# Changing an antibody's interface with a GIN domain-containing protein

The target is a GIN domain-containing protein from Sphingobacterium: MKRILTIAFISFLYVAQAQERETRKITAPDGISSATSLRVDYIHSNRNEVIVEADNPEHLSLIETTVKNGTLYVQYKRNSSIRNARNNRVTVYSSKIPTRFSASSSSSIYTDETIKANKISVDVSSSAKISLKKLIADDQPFNELF

The starting antibody Fv, with heavy (HC) and light (LC) chains each numbered sequentially: VH: QVQLVQSGAEVKKPGSSVKVSCKASGGSFNINVASWVRQAPGQGLEWMGWILLLFDLKNYAQKFQGRVIITADESSNTAYMELNSLKSEDTAVYYCAKTNSSKVTFDPGGFDFPLGIWGQGTMVTVSS VL: DIVLTQTPLSLPVSLGDQASISCRSSQSVLHSDGNNYVHWYLQKPGQSPKLLIYKTTNRYSGVPDRFSGSGSGTDFTLKISRVEAEDLGVYFCSQMNRRPRQTFGAGTKLELK

Predicted structure:
Amino acid sequence: MKRILTIAFISFLYVAQAQERETRKITAPDGISSATSLRVDYIHSNRNEVIVEADNPEHLSLIETTVKNGTLYVQYKRNSSIRNARNNRVTVYSSKIPTRFSASSSSSIYTDETIKANKISVDVSSSAKISLKKLIADDQPFNELF
Amino acid sequence: QVQLVQSGAEVKKPGSSVKVSCKASGGSFNINVASWVRQAPGQGLEWMGWILLLFDLKNYAQKFQGRVIITADESSNTAYMELNSLKSEDTAVYYCAKTNSSKVTFDPGGFDFPLGIWGQGTMVTVSS
Amino acid sequence: DIVLTQTPLSLPVSLGDQASISCRSSQSVLHSDGNNYVHWYLQKPGQSPKLLIYKTTNRYSGVPDRFSGSGSGTDFTLKISRVEAEDLGVYFCSQMNRRPRQTFGAGTKLELK
């Protein structure tokens, strides 16, 4: 009886830590802008949507994902106070390959997708990170142009 | 607001190596290009190479290929230039410098790297 | 690599003179965005170089309006309308080519007669 209760208790604790998740439709962006300590991942897809994952419903409701003038903005609502965020992140599924990337305020943007364009713009500030693993400009791998 | 502070002067023997450090305060190297430029006594400026840590991209002047290693450490906000197989003609002041822009645009024409921020320079003397 | 040829290598002046320094590149430095990425630096004795002019014509922050830059393609000029004592030193032009690799001119020493 005690061993069965222990297993059930562990399983209950694991389930209580599950993330909140929401799918939001978007217009396919040609730029991504992240801020406010959020992690953003880009995946090429025929679907145009974001998957927002958060520790709890309050954090989920505070994560904005809006497209303005072709740029997807990913950030917490203005004047939000976020405490103890562990697994708040946004995954972007889009049919367009972005060519403009901006990250600020300790946020991050990552992709393993091939980013190919004649012109690619990157703006990184305030301890933020951007990682573009496969960058091709003018039909050549970017690292071979140097 | 960004300042670049370099390591102190060094005296080296021919055949040895030198590693000069360049620490940024009030900013970050991770988007900005760190360029290394040297100046031999009484001579002009000579570009050695640059690093863009964001993409792990480096470019070295042909003269220094195989002898120079430019690296950076994001956690310490420090860039490094290592020059191996030192000769007496490597006696120079070594500068680190960076653009003051947070933005980089990649196109077939390349980057724009006006060097608005310079370190104080590090004298490296190579003598037997 | 692109070679930048500065002329003259030495430019003796009197205070109040106009000064003109030429920088000629071995190839066009015109980028696909229509800009010429030629930059000018001043190095005063015992100091690190300082940026004066970027993208051919733009004065860097704090640079007096007596400094002006011009040019296109292969020919670039730095002008000082009225030389002052603090303008003395060595002037370098630079460019960033398509690879991108940076080069500097040999320098022009602006000095009193």

All structures and shifts in binding described here are computed predictions, and none has been checked by experiment.

## The loops along the target's strands

Round 1 makes HC I31K/P108I. HC I31, in CDR-H1, packs on target V122 and V124, while HC P108, in CDR-H3, rests on target D138. The variant is expected to be a weaker binder. It has no reliable modelled pose, but putting a charge against two valines is a plausible cost.

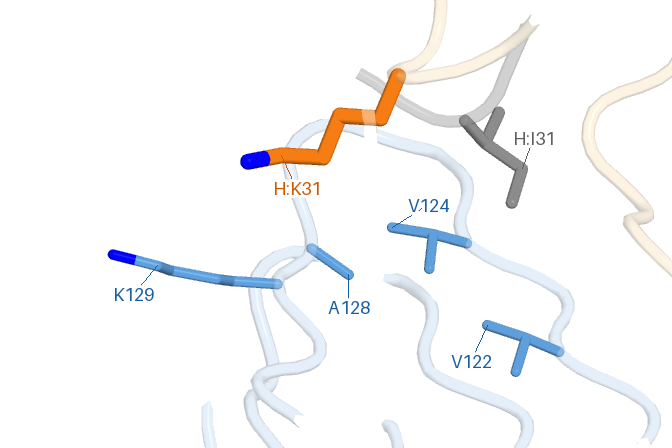
HC I31K near target V122, V124, A128 and K129, with the old side chain gray, the new one orange and target residues blue. Each close-up shows one of several predicted models, with close polar atoms joined by dashes; the discussion ignores those that don't recur across predictions.

Round 2 tries HC N59G/S102A/K103R. HC N59 in CDR-H2 lies against target F146. In CDR-H3, HC S102 hydrogen-bonds to target D123 and the V124 backbone, and HC K103 packs on D123. A weaker binder is expected. Its placement is uncertain, though alanine lacks the hydroxyl that probably holds D123.

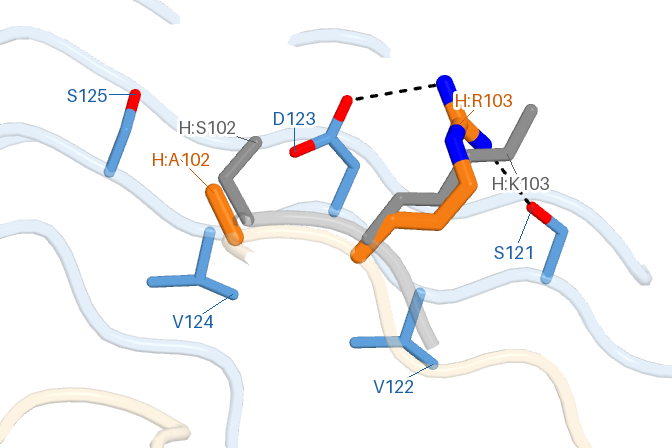
HC S102A/K103R beside target residues S121 to S125.

Round 3 combines HC I31N/K103V/LC R98M. The HC residues meet target V122, V124 and D123, whereas LC R98 in CDR-L3 has no lasting contact. This too is expected to be a weaker binder. With no dependable structure, lost hydrophobic packing at HC 31 is only one possible explanation.

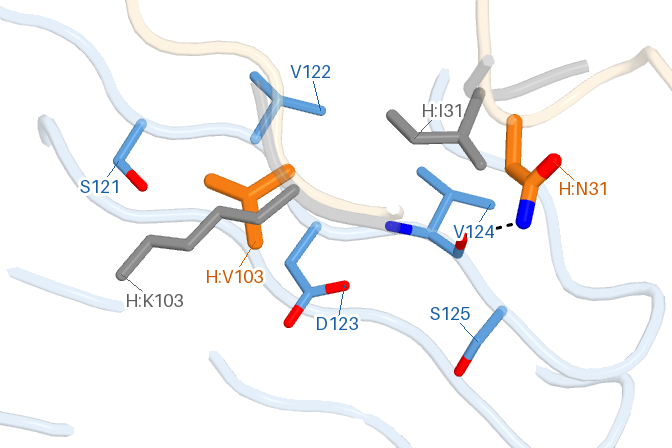
HC I31N/K103V beside target residues S121 to S125.

## CDR-H2 and the hydrophobic patch

Round 4 introduces HC L54I/LC R99A. HC L54 packs on target V122 and I130, and LC R99 grazes target L145 and F146. The result is expected to be a much stronger binder and becomes the parent sequence. HC I54 keeps both contacts and adds packing and a backbone hydrogen bond with target L132, while LC A99 makes no steady contact. Isoleucine's branching may favor strand-like pairing, although removing the arginine could also contribute.

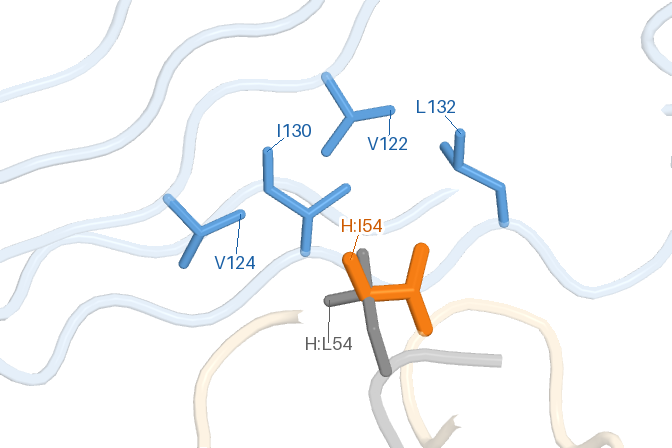
HC L54I among target V122, V124, I130 and L132.

Round 5 applies HC N30I/I54L/V104I. HC N30 brushes target V124, S125 and A128, HC I54 reaches target L132, and HC V104 pairs with the target V122 backbone. The prediction is for a weaker binder. HC I104 keeps its bond, but HC I30 loses touch with the target and HC L54 gives up L132. This is consistent with isoleucine helping at HC 54, without proving it.

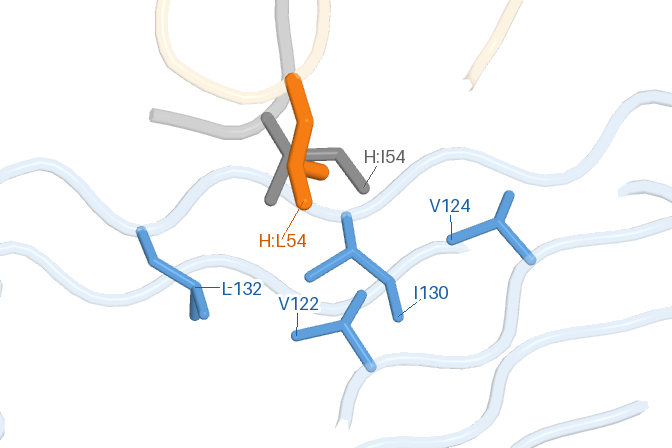
HC I54L among target V122, V124, I130 and L132.

Round 6 tests HC I54H/F106Y/G110S. HC I54 sits on target V122, I130 and L132. HC F106 pairs with the target I120 backbone and packs on V122 and F142, while HC G110 has no regular partner. The variant is expected to be a far weaker binder. No trustworthy pose emerges, but adding polar groups at two hydrophobic contacts may be responsible.

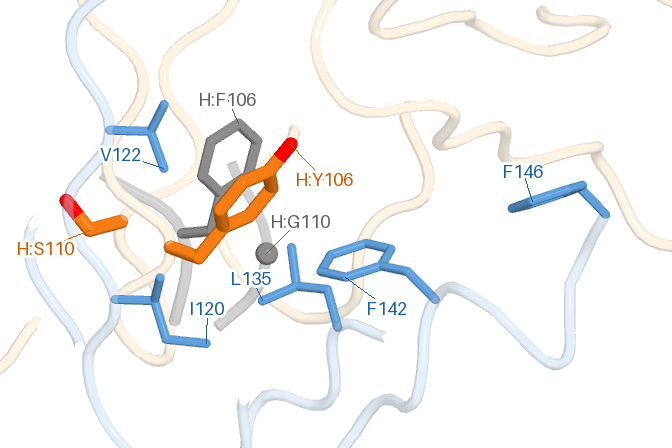
HC F106Y/G110S with target I120, V122, L135, F142 and F146.

## CDR-H3 and the strand from S121 to V124

Round 7 makes HC S28F/V104I. HC S28 skims target A128, and HC V104 bonds to the target V122 backbone. Expected binding is essentially unchanged, so the parent sequence stays. HC F28 only brushes target S125 to S127, HC I104 keeps the backbone bond, and HC N30 gains a hydrogen bond to the target A128 backbone. A contact made through the main chain probably tolerates a slightly larger side chain.

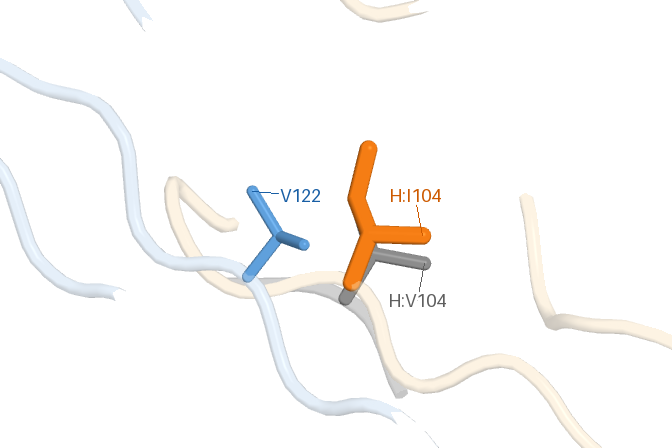
HC V104I next to target V122.

Round 8 pairs HC I31D/S102N, replacing the residues that pack on target V122 and V124 and hydrogen-bond to target D123. This design is expected to be a weaker binder. HC D31 barely reaches V124. HC N102 keeps the V124 backbone bond and packs on V124 and S125, but loses D123, and HC P108 leaves target D138. Both the lost packing and the lost hydrogen bond are plausible costs.

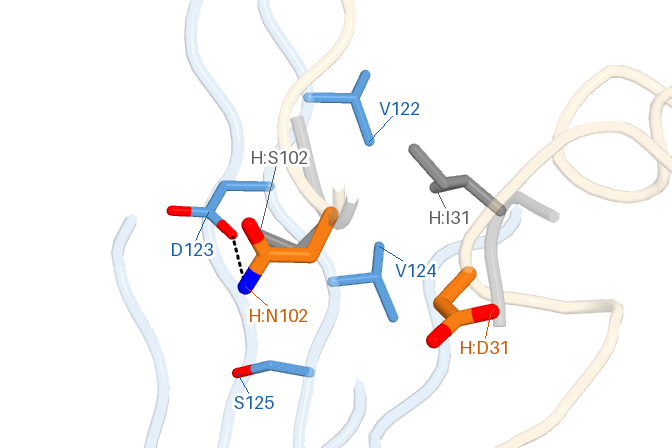
HC I31D/S102N with target V122, D123, V124 and S125.

Round 9 changes one residue, HC K103Y, where lysine lies against target D123. A much weaker binder is expected. Yet tyrosine still packs on D123 and adds packing and a hydrogen bond with target S121, so the contacts alone do not explain the result. Losing a positive charge beside the aspartate may outweigh those gains.

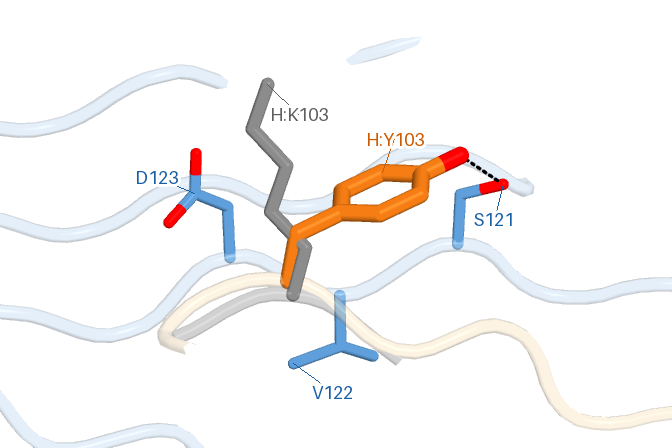
HC K103Y beside target S121, V122 and D123.

## The flanks of the strand and the target's C-terminal loop

Round 10 tries HC N59H, at a position now only grazing target F146. The variant is expected to be neither a stronger nor a weaker binder, and is not kept. Histidine touches F146 just as lightly, which suggests that little depends on this swap.

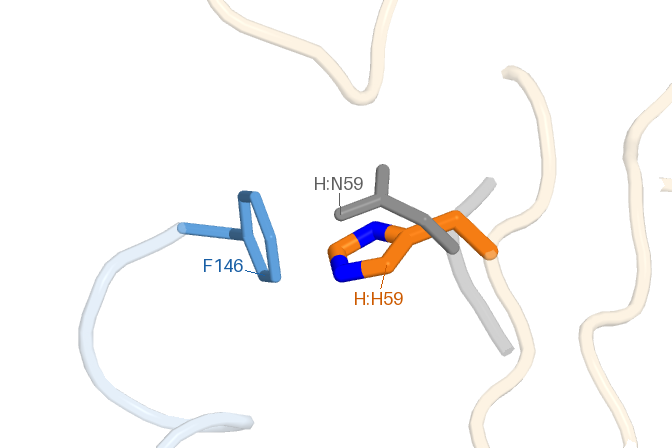
HC N59H near target F146.

Round 11 brings together HC N30Y/L57M/P108V. HC N30 lightly touches target V124, S125 and A128. HC L57 packs on target F142, N143 and F146, and HC P108 on target N118 and D138. The combination is expected to be a far stronger binder and becomes the parent sequence.

HC Y30 hydrogen-bonds to the target I130 backbone, and HC M57 keeps both phenylalanines. HC V108 packs on target N118 and A137 and forms a backbone hydrogen bond with N118. Unlike proline, valine has an amide hydrogen to donate, so it may extend the strand pairing. Elsewhere, HC T105 gains a hydrogen bond to target S121, HC F55 shifts from target L132 to V122, and HC I54 loses its I130 packing and L132 bond. No single change can take the credit.

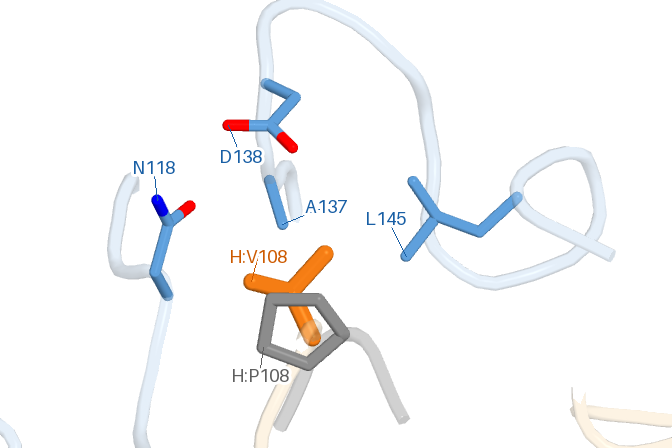
HC P108V with target N118, A137, D138 and L145.

Round 12 makes HC F106Y/V108I. HC F106 packs on target N118, A137, F142, L145 and F146, and HC V108 on N118 and A137. The pair is expected to give a much weaker binder. Both backbone bonds survive, but HC Y106 loses N118 and HC I108 trades A137 for D138. These modest shifts suggest a snug site with little room for an added hydroxyl or extra bulk.

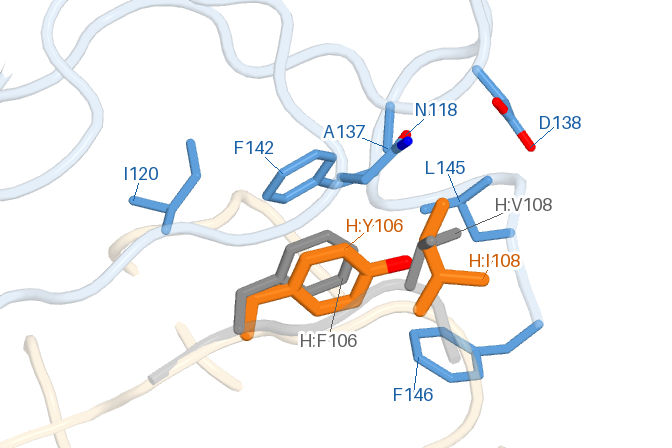
HC F106Y/V108I amid target N118, I120, A137, D138, F142, L145 and F146.

Round 13 applies HC F55I/K103Y/F106I. HC F55 covers target I120, V122, L135 and F142, HC K103 meets target D123, and HC F106 lies against the target's terminal loop. Here a far weaker binder is expected. HC I55 packs only on target L132 and L135, and HC I106 on I120 and F142. HC Y103 again reaches target S121, while HC Y30 and T105 lose their hydrogen bonds. Smaller side chains may underfill the site, but HC K103Y is already predicted to be costly alone.

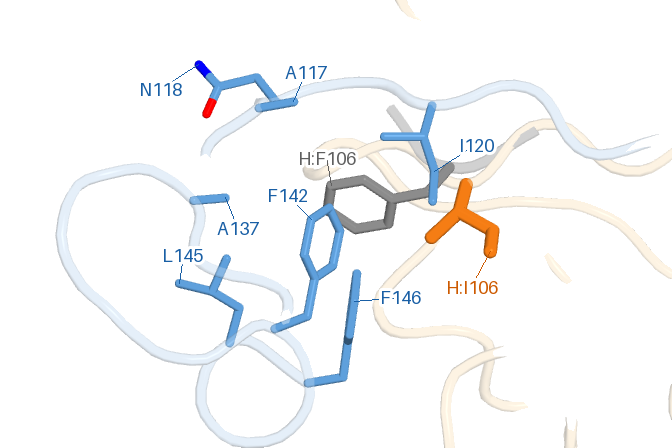
HC F106I with target A117, N118, I120, A137, F142, L145 and F146.

Round 14 substitutes HC F55Y/K103R/F106L, again at the two rings flanking target F142 and the lysine on target D123. This variant is also expected to be a much weaker binder. HC R103 keeps the charge and the D123 contact, but HC Y55 loses target I120 and F142, and HC L106 packs only on F142. Reduced hydrophobic packing is a likely cause, though arginine is not cleared.

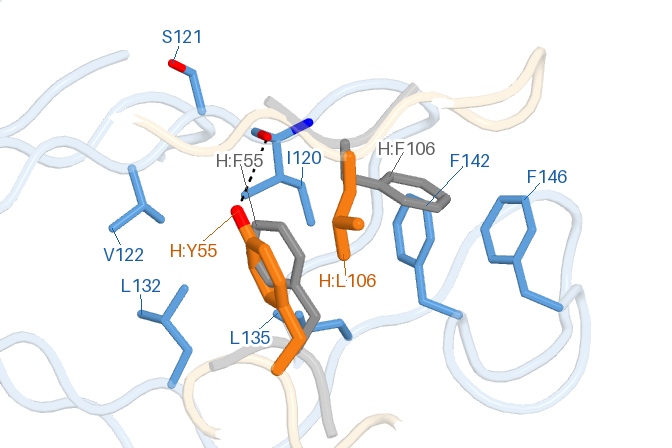
HC F55Y/F106L with target I120, S121, V122, L132, L135, F142 and F146.

## CDR-L3 beside F146

Round 15 makes LC P100A, where proline packs on target F146. The variant is expected to be a stronger binder and becomes the parent sequence. Alanine keeps the contact and HC W50 gains packing on F146, although HC F106 loses target N118 and HC V108 loses target A137. The smaller residue may let F146 settle against the tryptophan.

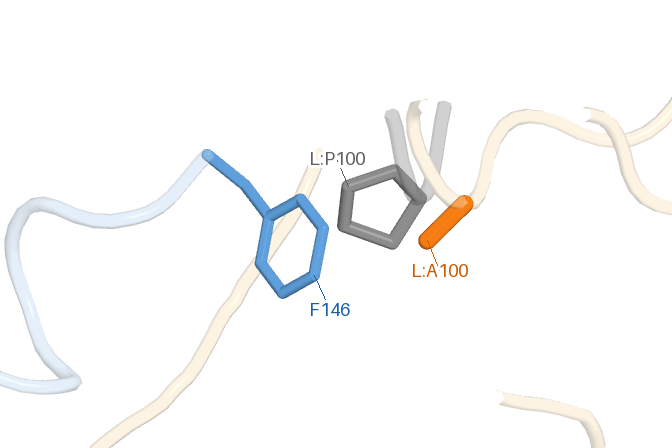
LC P100A next to target F146.

## The resulting interface

The best design carries HC N30Y/L54I/L57M/P108V and LC R99A/P100A. It is expected to be a far stronger binder than the starting antibody, and its interface is modelled with confidence.

Its sequence is: VH: QVQLVQSGAEVKKPGSSVKVSCKASGGSFYINVASWVRQAPGQGLEWMGWILLIFDMKNYAQKFQGRVIITADESSNTAYMELNSLKSEDTAVYYCAKTNSSKVTFDVGGFDFPLGIWGQGTMVTVSS VL: DIVLTQTPLSLPVSLGDQASISCRSSQSVLHSDGNNYVHWYLQKPGQSPKLLIYKTTNRYSGVPDRFSGSGSGTDFTLKISRVEAEDLGVYFCSQMNRAARQTFGAGTKLELK

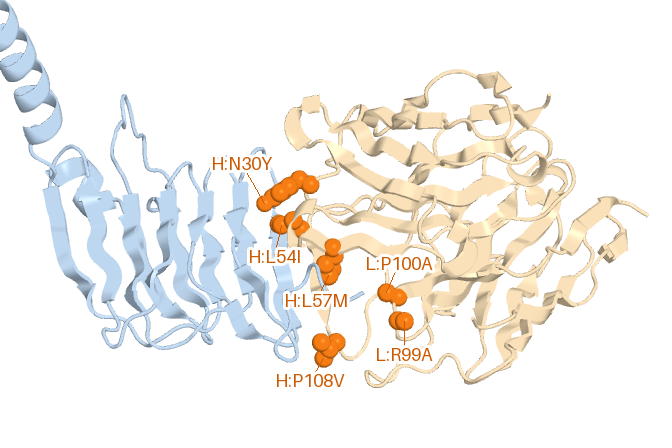
The whole final complex, with the target pale blue, the binder pale orange and side chains that differ from the start as orange spheres.

The predictions favor a CDR-H3 that pairs like a strand with the target, joining the backbones of HC 102, 104, 106 and 108 to target V124, V122, I120 and N118. Along it, they favor serine and lysine at HC 102 and 103 beside target D123, and valine at HC 108.

Hydrophobic side chains carry much of the rest. HC I31 and I54 cover target V122, HC F55 and F106 flank target F142, and HC W50, HC M57 and a small LC A100 surround target F146. Polar contacts finish the rim, with HC Y30 on the target I130 backbone, HC D56 on target N143, and framework HC E74 in a salt bridge with target K129.

The predictions most directly disfavor tyrosine at HC 103, despite its added contacts. With less certainty, since these changes come in combinations, they also argue against polar residues at HC 31 or 54, giving up HC S102, and replacing either phenylalanine at HC 55 or 106.